Designing an antibody Fv against a DapH/DapD/GlmU-related protein

The binder covers a surface of short strands and connecting loops on a DapH/DapD/GlmU-related protein from Fusobacteriaceae. Much of this patch is hydrophobic, with a lysine and an arginine at the end of the sequence shown. All structures and binding changes here are computed predictions, not observations.

Target sequence: MGEVHCDYGYNIKLGENFYSNHNLIILDGAEVIFGDNVFIAPNCCISTAGHPIDVEKRNKGLEYAYPIKIGNNVWIGANVTILPGVTIGDNTVIGAGSVVNRDIPSGVVAVGNPCRVIKR

Starting design: VH: EVQLVESGGGLVQPGGSLRLSCAASEFISFPDLMSWVRQAPGKGLEWVSVIWGDGDTYYADSVKGRFTISRDSSKNTLYLQMNSLRAEDTAVYYCARLDLLYLRYYWGQGTLVTVSS VL: DIQMTQPPSPLFASVGDRVTITCRASQSDYTLPAWYQQKPGKAPKLLIYKTSSLDSGVPSRFSGSGSETEFTLTISSLQPDDFATYYCQQISDNRITFGQGTKVEIK

This is the structural model for those sequences.
Amino acid sequence: MGEVHCDYGYNIKLGENFYSNHNLIILDGAEVIFGDNVFIAPNCCISTAGHPIDVEKRNKGLEYAYPIKIGNNVWIGANVTILPGVTIGDNTVIGAGSVVNRDIPSGVVAVGNPCRVIKR
Amino acid sequence: EVQLVESGGGLVQPGGSLRLSCAASEFISFPDLMSWVRQAPGKGLEWVSVIWGDGDTYYADSVKGRFTISRDSSKNTLYLQMNSLRAEDTAVYYCARLDLLYLRYYWGQGTLVTVSS
Amino acid sequence: DIQMTQPPSPLFASVGDRVTITCRASQSDYTLPAWYQQKPGKAPKLLIYKTSSLDSGVPSRFSGSGSETEFTLTISSLQPDDFATYYCQQISDNRITFGQGTKVEIK
Repeated sequence: MGEVHCDYGYNIKLGENFYSNHNLIILDGAEVIFGDNVFIAPNCCISTAGHPIDVEKRNKGLEYAYPIKIGNNVWIGANVTILPGVTIGDNTVIGAGSVVNRDIPSGVVAVGNPCRVIKR
Repeated sequence: EVQLVESGGGLVQPGGSLRLSCAASEFISFPDLMSWVRQAPGKGLEWVSVIWGDGDTYYADSVKGRFTISRDSSKNTLYLQMNSLRAEDTAVYYCARLDLLYLRYYWGQGTLVTVSS
Repeated sequence: DIQMTQPPSPLFASVGDRVTITCRASQSDYTLPAWYQQKPGKAPKLLIYKTSSLDSGVPSRFSGSGSETEFTLTISSLQPDDFATYYCQQISDNRITFGQGTKVEIK
């Protein structure tokens, strides 16, 4: 298991046989839940946290956190970013270099920035 | 570095069969997708078939029912069984691999299939 | 079927020109655009993957951009080695699709 950096740690829930390679970053301001048999390649960022687009609210220090859920048997490629509030379904592969800005269904291969399904 | 080497090309009469092989120099990891791509003389690239990491297969309409893609992981080899060959199947056939874990692309040098009387 | 359309061949250019080749997909739900260079008698060579990432060893004069249904390969200053046929490619709907190719020829 490689180096992991997180905000709190206590908002992270792992299933059985979790594996992450080097430089995993988890911003767990809200819950981050992993199912069983999740494999994560190097240099991934999983962030529940963000700031408002509205300049006035952002300058007042307002921020949000939305939970992330990653299902069972998910394989995440290198240099993947998962954005707040995303759910990744079971048995799914996320290709390297993806930015996951919306939910990904179960049983697919998805890749890209933004991440899109390429195989069902 | 992975190298892909195609073989099995040659001259065949219409209606005949050939099996193409693509040998990989290194272990083929799940969940790579592997594909056959062909190029008829003087024409563009045409996707023929793909096998995904989960074993699912897909075919271009022009070859459906006649061609079968398969993989033998124990031999690091991709196959294309070509039946009921037609003159329009004449092409250089390339083997290609995409490693989705690191987004690495590999191509072979191609093998020529000629379908002629 | 998803179709990808490139400018027709030939595209005439001179050494030093900025060359832009735009590939349009028939649907907006595709991903993983790539660009290939091919010279006669050779296998295709990957230039750009994931829309804008240069493959190892590809000169920095090549760049890629685009989104949705439109993707562009740009050569900032055409060199003699760049006269070739260029193909766009994407993966969607379980399948792989290529554009028809655009041959860049000397003006």

HC and LC mark the binder's heavy and light chains. Numbering is sequential along each chain and follows no antibody scheme. Each substitution is made on the running best, initially the starting design, and compared with it.

1. Does the HC D54S design hold on to the target more tightly? Prediction: Seemingly not; its grip loosens. In CDR-H2, HC D54 forms a salt bridge with target K119. With serine, the model cannot place the binder reliably, plausibly because a neutral hydroxyl is a poor replacement for a negative charge beside lysine.

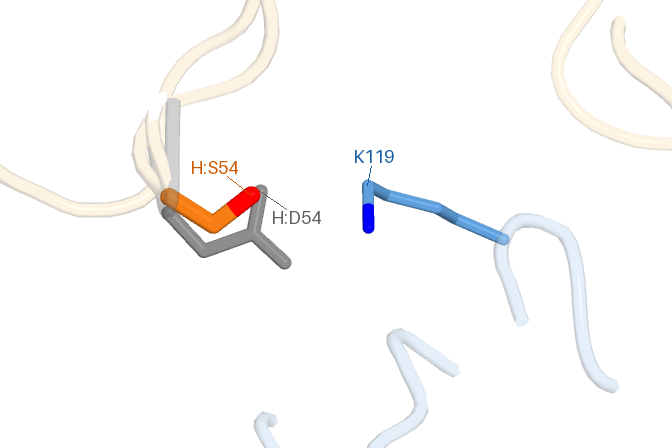
HC D54S is shown beside target K119, with the old side chain gray, the new one orange and the target blue. Each close-up shows one of several predicted models, with close polar atoms joined by dashes; the discussion ignores those that don't recur across predictions.

2. Could HC P31W boost affinity for the target? Prediction: No, it likely reduces binding. This CDR-H1 proline rests against target W75 and V93, and the tryptophan design has no dependable bound arrangement. The bulky indole probably needs more room than the site offers.

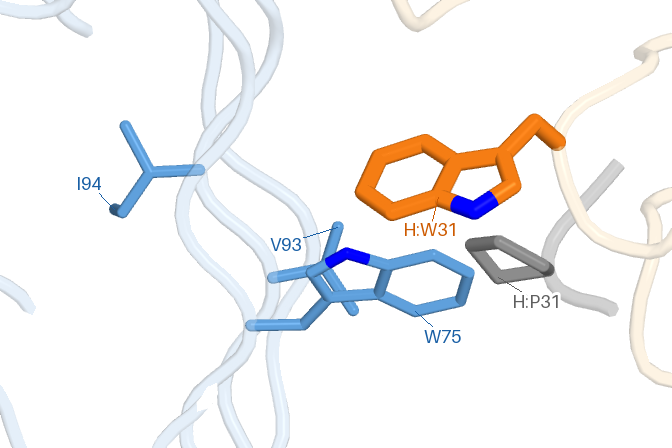
HC P31W is shown with target W75, V93 and I94.

3. Is the LC L32S design a better binder than the running best? Prediction: No, it binds worse. LC L32, in CDR-L1, makes hydrophobic contact with target V111. Serine leaves the binding geometry uncertain, perhaps being too small and polar to cover that valine.

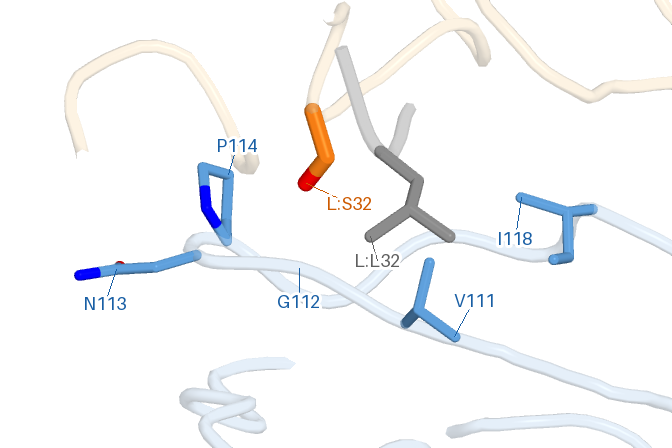
LC L32S is shown with target V111, G112, N113, P114 and I118.

4. Does HC F30S leave binding unchanged? Prediction: No, binding goes down. The phenyl ring in CDR-H1 lies against target W75, and no convincing complex emerges with serine. The likely cost is the broad contact that one aromatic ring can make with another.

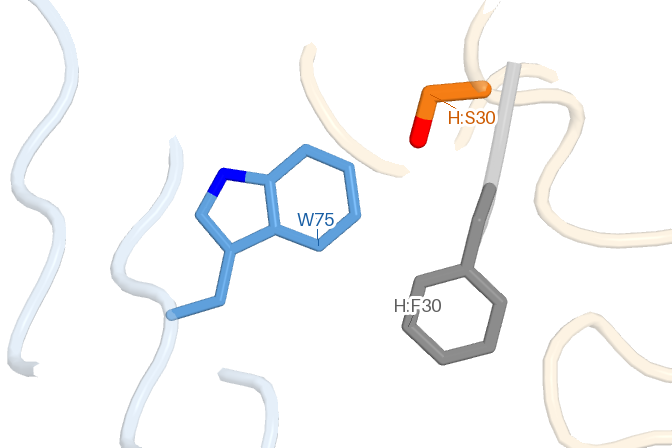
HC F30S is shown beside target W75.

5. What is the expected affinity change for LC N94L? Prediction: A decrease. This CDR-L3 asparagine shares a backbone hydrogen bond with target I118, touches K119 and hydrogen-bonds to the backbone of R120. The leucine design cannot be positioned with confidence. Although similar in size, leucine has no side-chain hydrogen-bonding groups, which may matter beside exposed backbone.

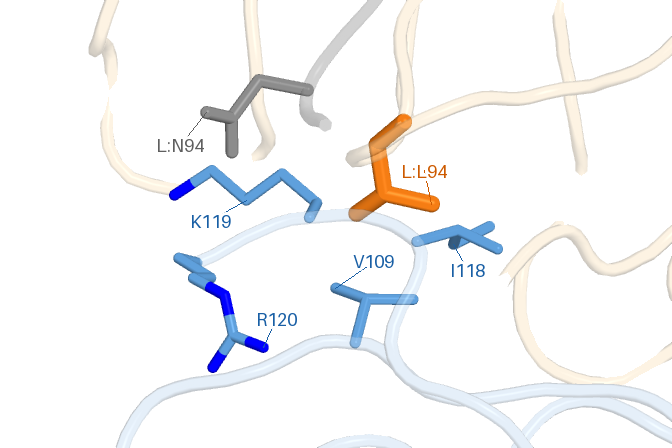
LC N94L, laid onto the earlier design's pose, is shown with target V109, I118, K119 and R120.

6. Does the HC S29T design grip the target more tightly? Prediction: Seemingly yes, by a large margin. Neither residue at this CDR-H1 position touches the target consistently, and HC L103 loses its contact with target A96, so the contacts do not explain the gain. Branched threonine might influence the loop's shape. The substitution is carried forward in the new running best.

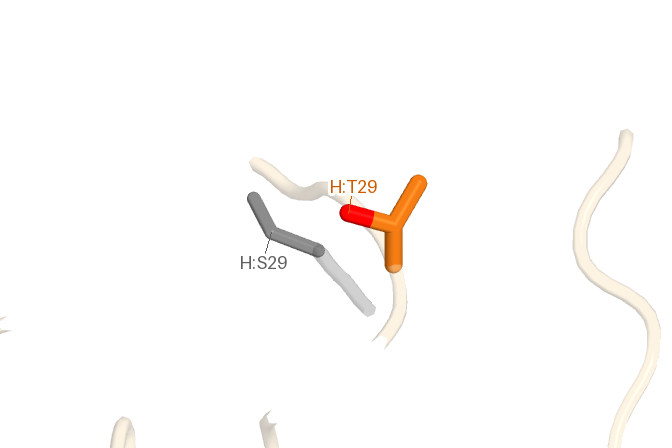
HC S29T is shown with no target residue close enough to draw.

7. Could HC F30M strengthen binding? Prediction: No, it likely weakens binding greatly. Phenylalanine's packing against target W75 gives way to an unresolved binding mode. Methionine is hydrophobic but flexible, and since serine also fares poorly, the flat aromatic ring seems to be what counts.

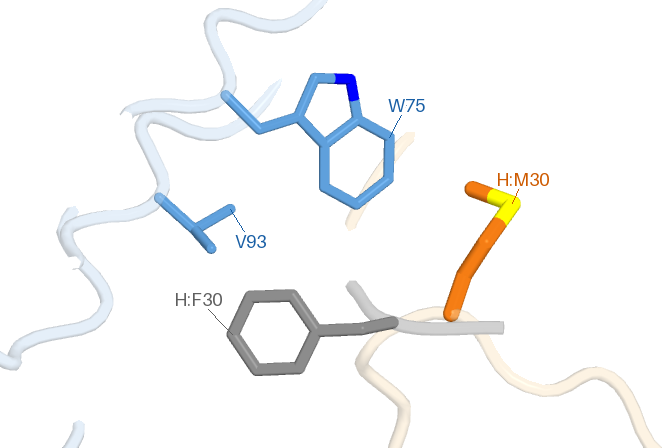
HC F30M is shown with target W75 and V93.

8. Does the HC L100F design bind better than the running best? Prediction: No, it binds far worse. In CDR-H3, HC L100 touches target V93 and makes a backbone hydrogen bond with A96. With phenylalanine, the model finds no trustworthy placement. The larger ring may be hard to accommodate with the surrounding loops as they stand.

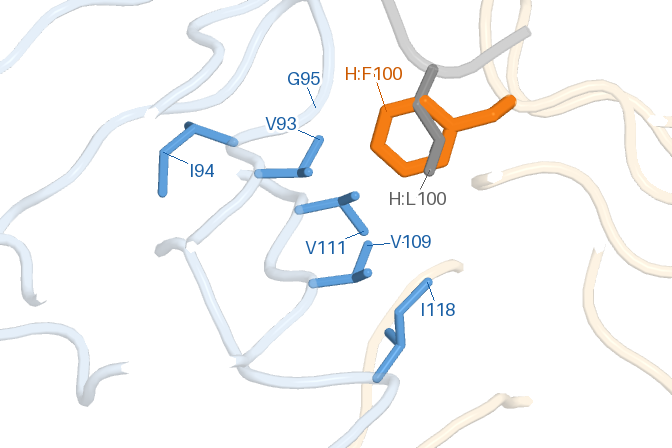
HC L100F is shown with target V93, I94, G95, V109, V111 and I118.

9. Does LC L32V leave binding as it is? Prediction: No, binding falls sharply. Leucine reaches target V111, whereas the valine design settles into no clear complex. Valine keeps the hydrophobic character but is shorter and branches nearer the backbone, suggesting that reach and shape matter here.

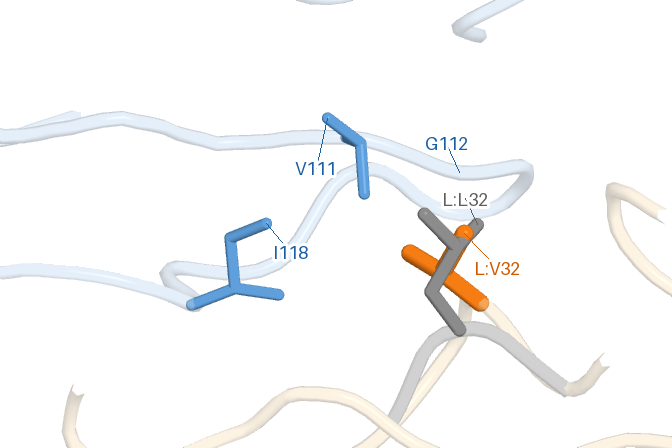
LC L32V is shown with target V111, G112 and I118.

10. What affinity change is expected for LC L32G? Prediction: A large decrease. Glycine gives up the contact with target V111, and HC Y102 loses target A78. New contacts appear from HC L101 to target G77, LC Y30 to target P114 and LC T31 to target V111. They apparently cannot compensate for the missing leucine side chain.

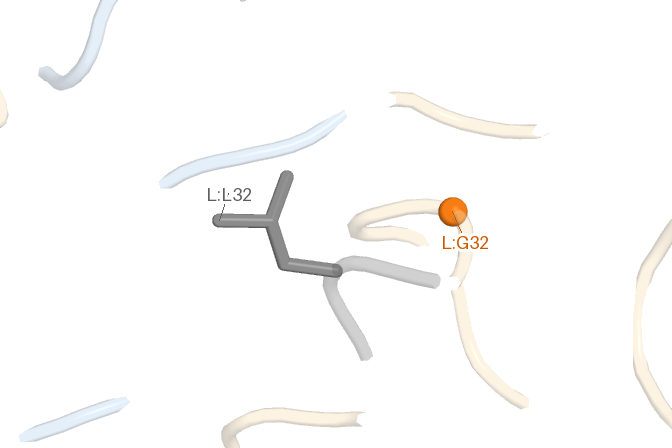
LC L32G is shown with the old binder laid onto the new pose and no target residue near enough to draw.

11. Does the HC P31A design hold the target more firmly? Prediction: Seemingly yes. Alanine only grazes target W75 and V93, where proline sits snugly, but HC L101 gains contact with target G77 and HC L103 regains target A96. A smaller, less constrained residue may let CDR-H3 settle closer. This becomes the running best, carrying HC S29T + P31A.

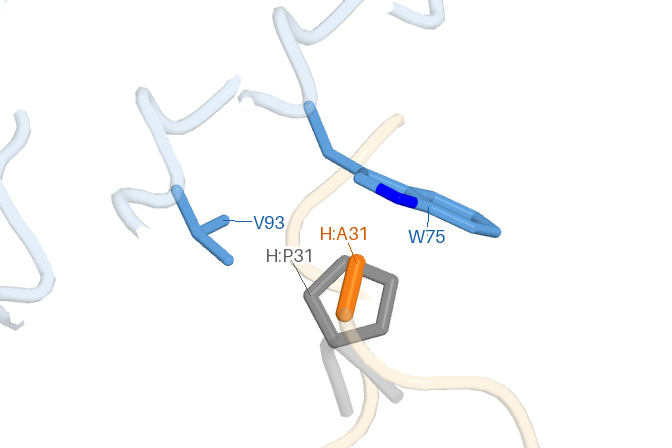
HC P31A is shown with target W75 and V93.

12. Could HC L100F boost affinity on this running best? Prediction: Yes, it likely boosts binding. Phenylalanine keeps leucine's current contacts with target V93 and V109 and the backbone hydrogen bond to A96, while also reaching G95 and I118. HC F30 gains contact with target N91. Only HC P31A separates this from design 8, so alanine may provide the room or freedom the ring needs. HC L100F joins the running best.

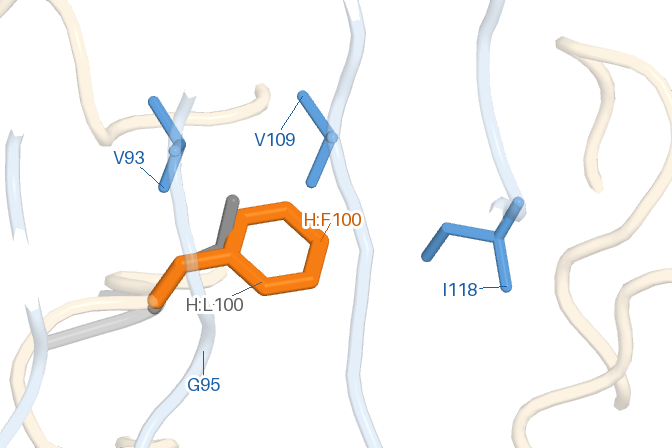
HC L100F is shown with target V93, G95, V109 and I118.

13. Is the LC D93E design a better binder than the running best? Prediction: No, it binds worse. Both residues at this CDR-L3 position carry a negative charge and make the same backbone hydrogen bond with target I118. The contacts leave the cost of the longer side chain unexplained.

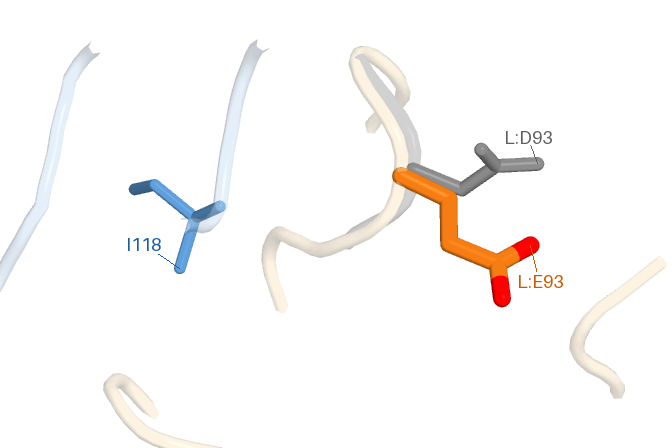
LC D93E is shown beside target I118.

14. Does LC Y30W leave binding unchanged? Prediction: Yes, about unchanged. The CDR-L1 tyrosine lies against target V117, I118 and R120 and hydrogen-bonds to R120. Tryptophan merely brushes target R116, but LC T31 picks up target I118, possibly offsetting the loss. The running best keeps tyrosine.

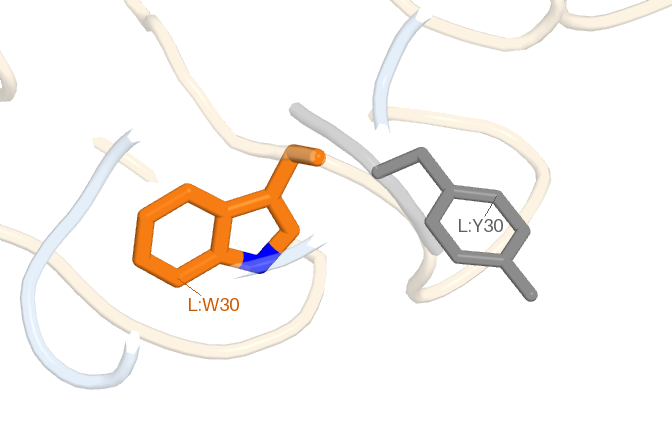
LC Y30W is shown with the old binder laid onto the new pose and no target residue within drawing range.

15. What is the expected affinity change for HC L103I? Prediction: A decrease. This CDR-H3 leucine spans target A96 and V111, while isoleucine retains only A96. Moving the branch toward the backbone probably leaves the side chain badly shaped to reach the valine.

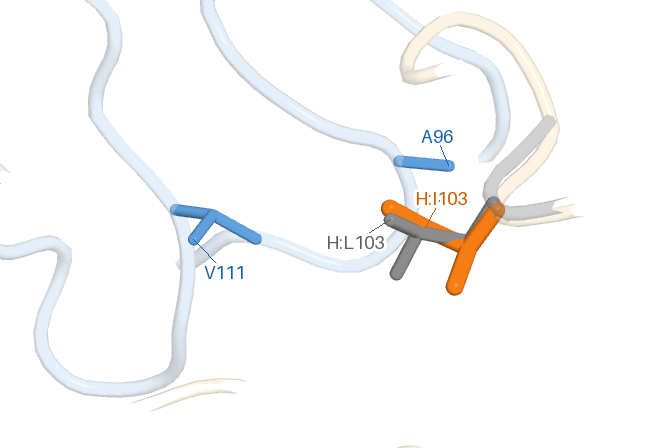
HC L103I is shown with target A96 and V111.

16. Does the HC D54Y design hold on more tightly? Prediction: Seemingly not; its grip loosens greatly. Tyrosine cannot reproduce aspartate's salt bridge to target K119, and the binder's position becomes uncertain. As with serine, the lost charge is a likely cause, perhaps compounded here by bulk.

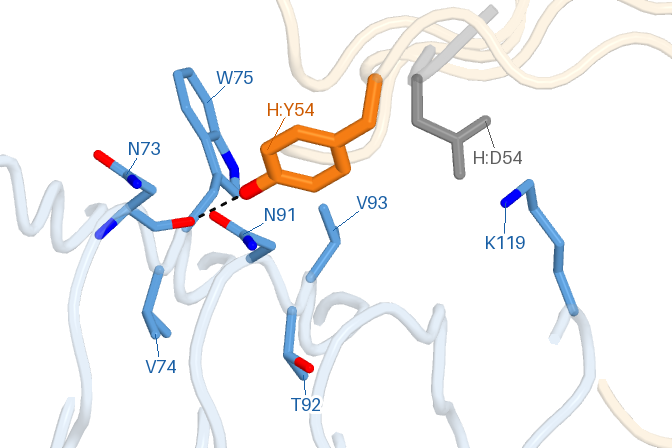
HC D54Y is shown with target residues including N73, W75, N91, V93 and K119.

The overall best is design 12, HC S29T + P31A + L100F. It has a confidently modelled interface and is predicted to bind far better than the start.

Final design: VH: EVQLVESGGGLVQPGGSLRLSCAASEFITFADLMSWVRQAPGKGLEWVSVIWGDGDTYYADSVKGRFTISRDSSKNTLYLQMNSLRAEDTAVYYCARLDFLYLRYYWGQGTLVTVSS VL: DIQMTQPPSPLFASVGDRVTITCRASQSDYTLPAWYQQKPGKAPKLLIYKTSSLDSGVPSRFSGSGSETEFTLTISSLQPDDFATYYCQQISDNRITFGQGTKVEIK

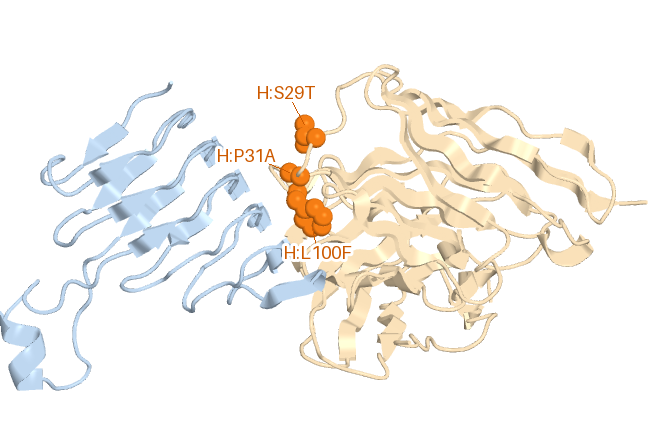
The whole final complex is shown with the target pale blue, the binder pale orange and side chains that differ from the start as orange spheres.

The predictions favor closely fitted hydrophobic side chains across this surface: an aromatic ring at HC 30 against target W75, and leucines at LC 32 and HC 103 against target V111. They favor phenylalanine at HC 100, over target V93, G95, V109 and I118, when HC 31 is alanine instead of proline. Threonine is preferred at HC 29 and touches target W75 in the final model, although its benefit appears before that contact does.

Among polar contacts, the predictions favor aspartate at HC 54 beside target K119, and LC D93 and N94 along the backbone of target I118. HC W52, D56, L101 and Y102 and LC I91 also form part of the interface but are untested, while LC 30 tolerates tryptophan. The changes to avoid, by these predictions, are removing the charge at HC 54 or the ring at HC 30, adding bulk at HC 31, shortening LC 32, shifting the branch at HC 103, lengthening LC 93 and making LC 94 nonpolar.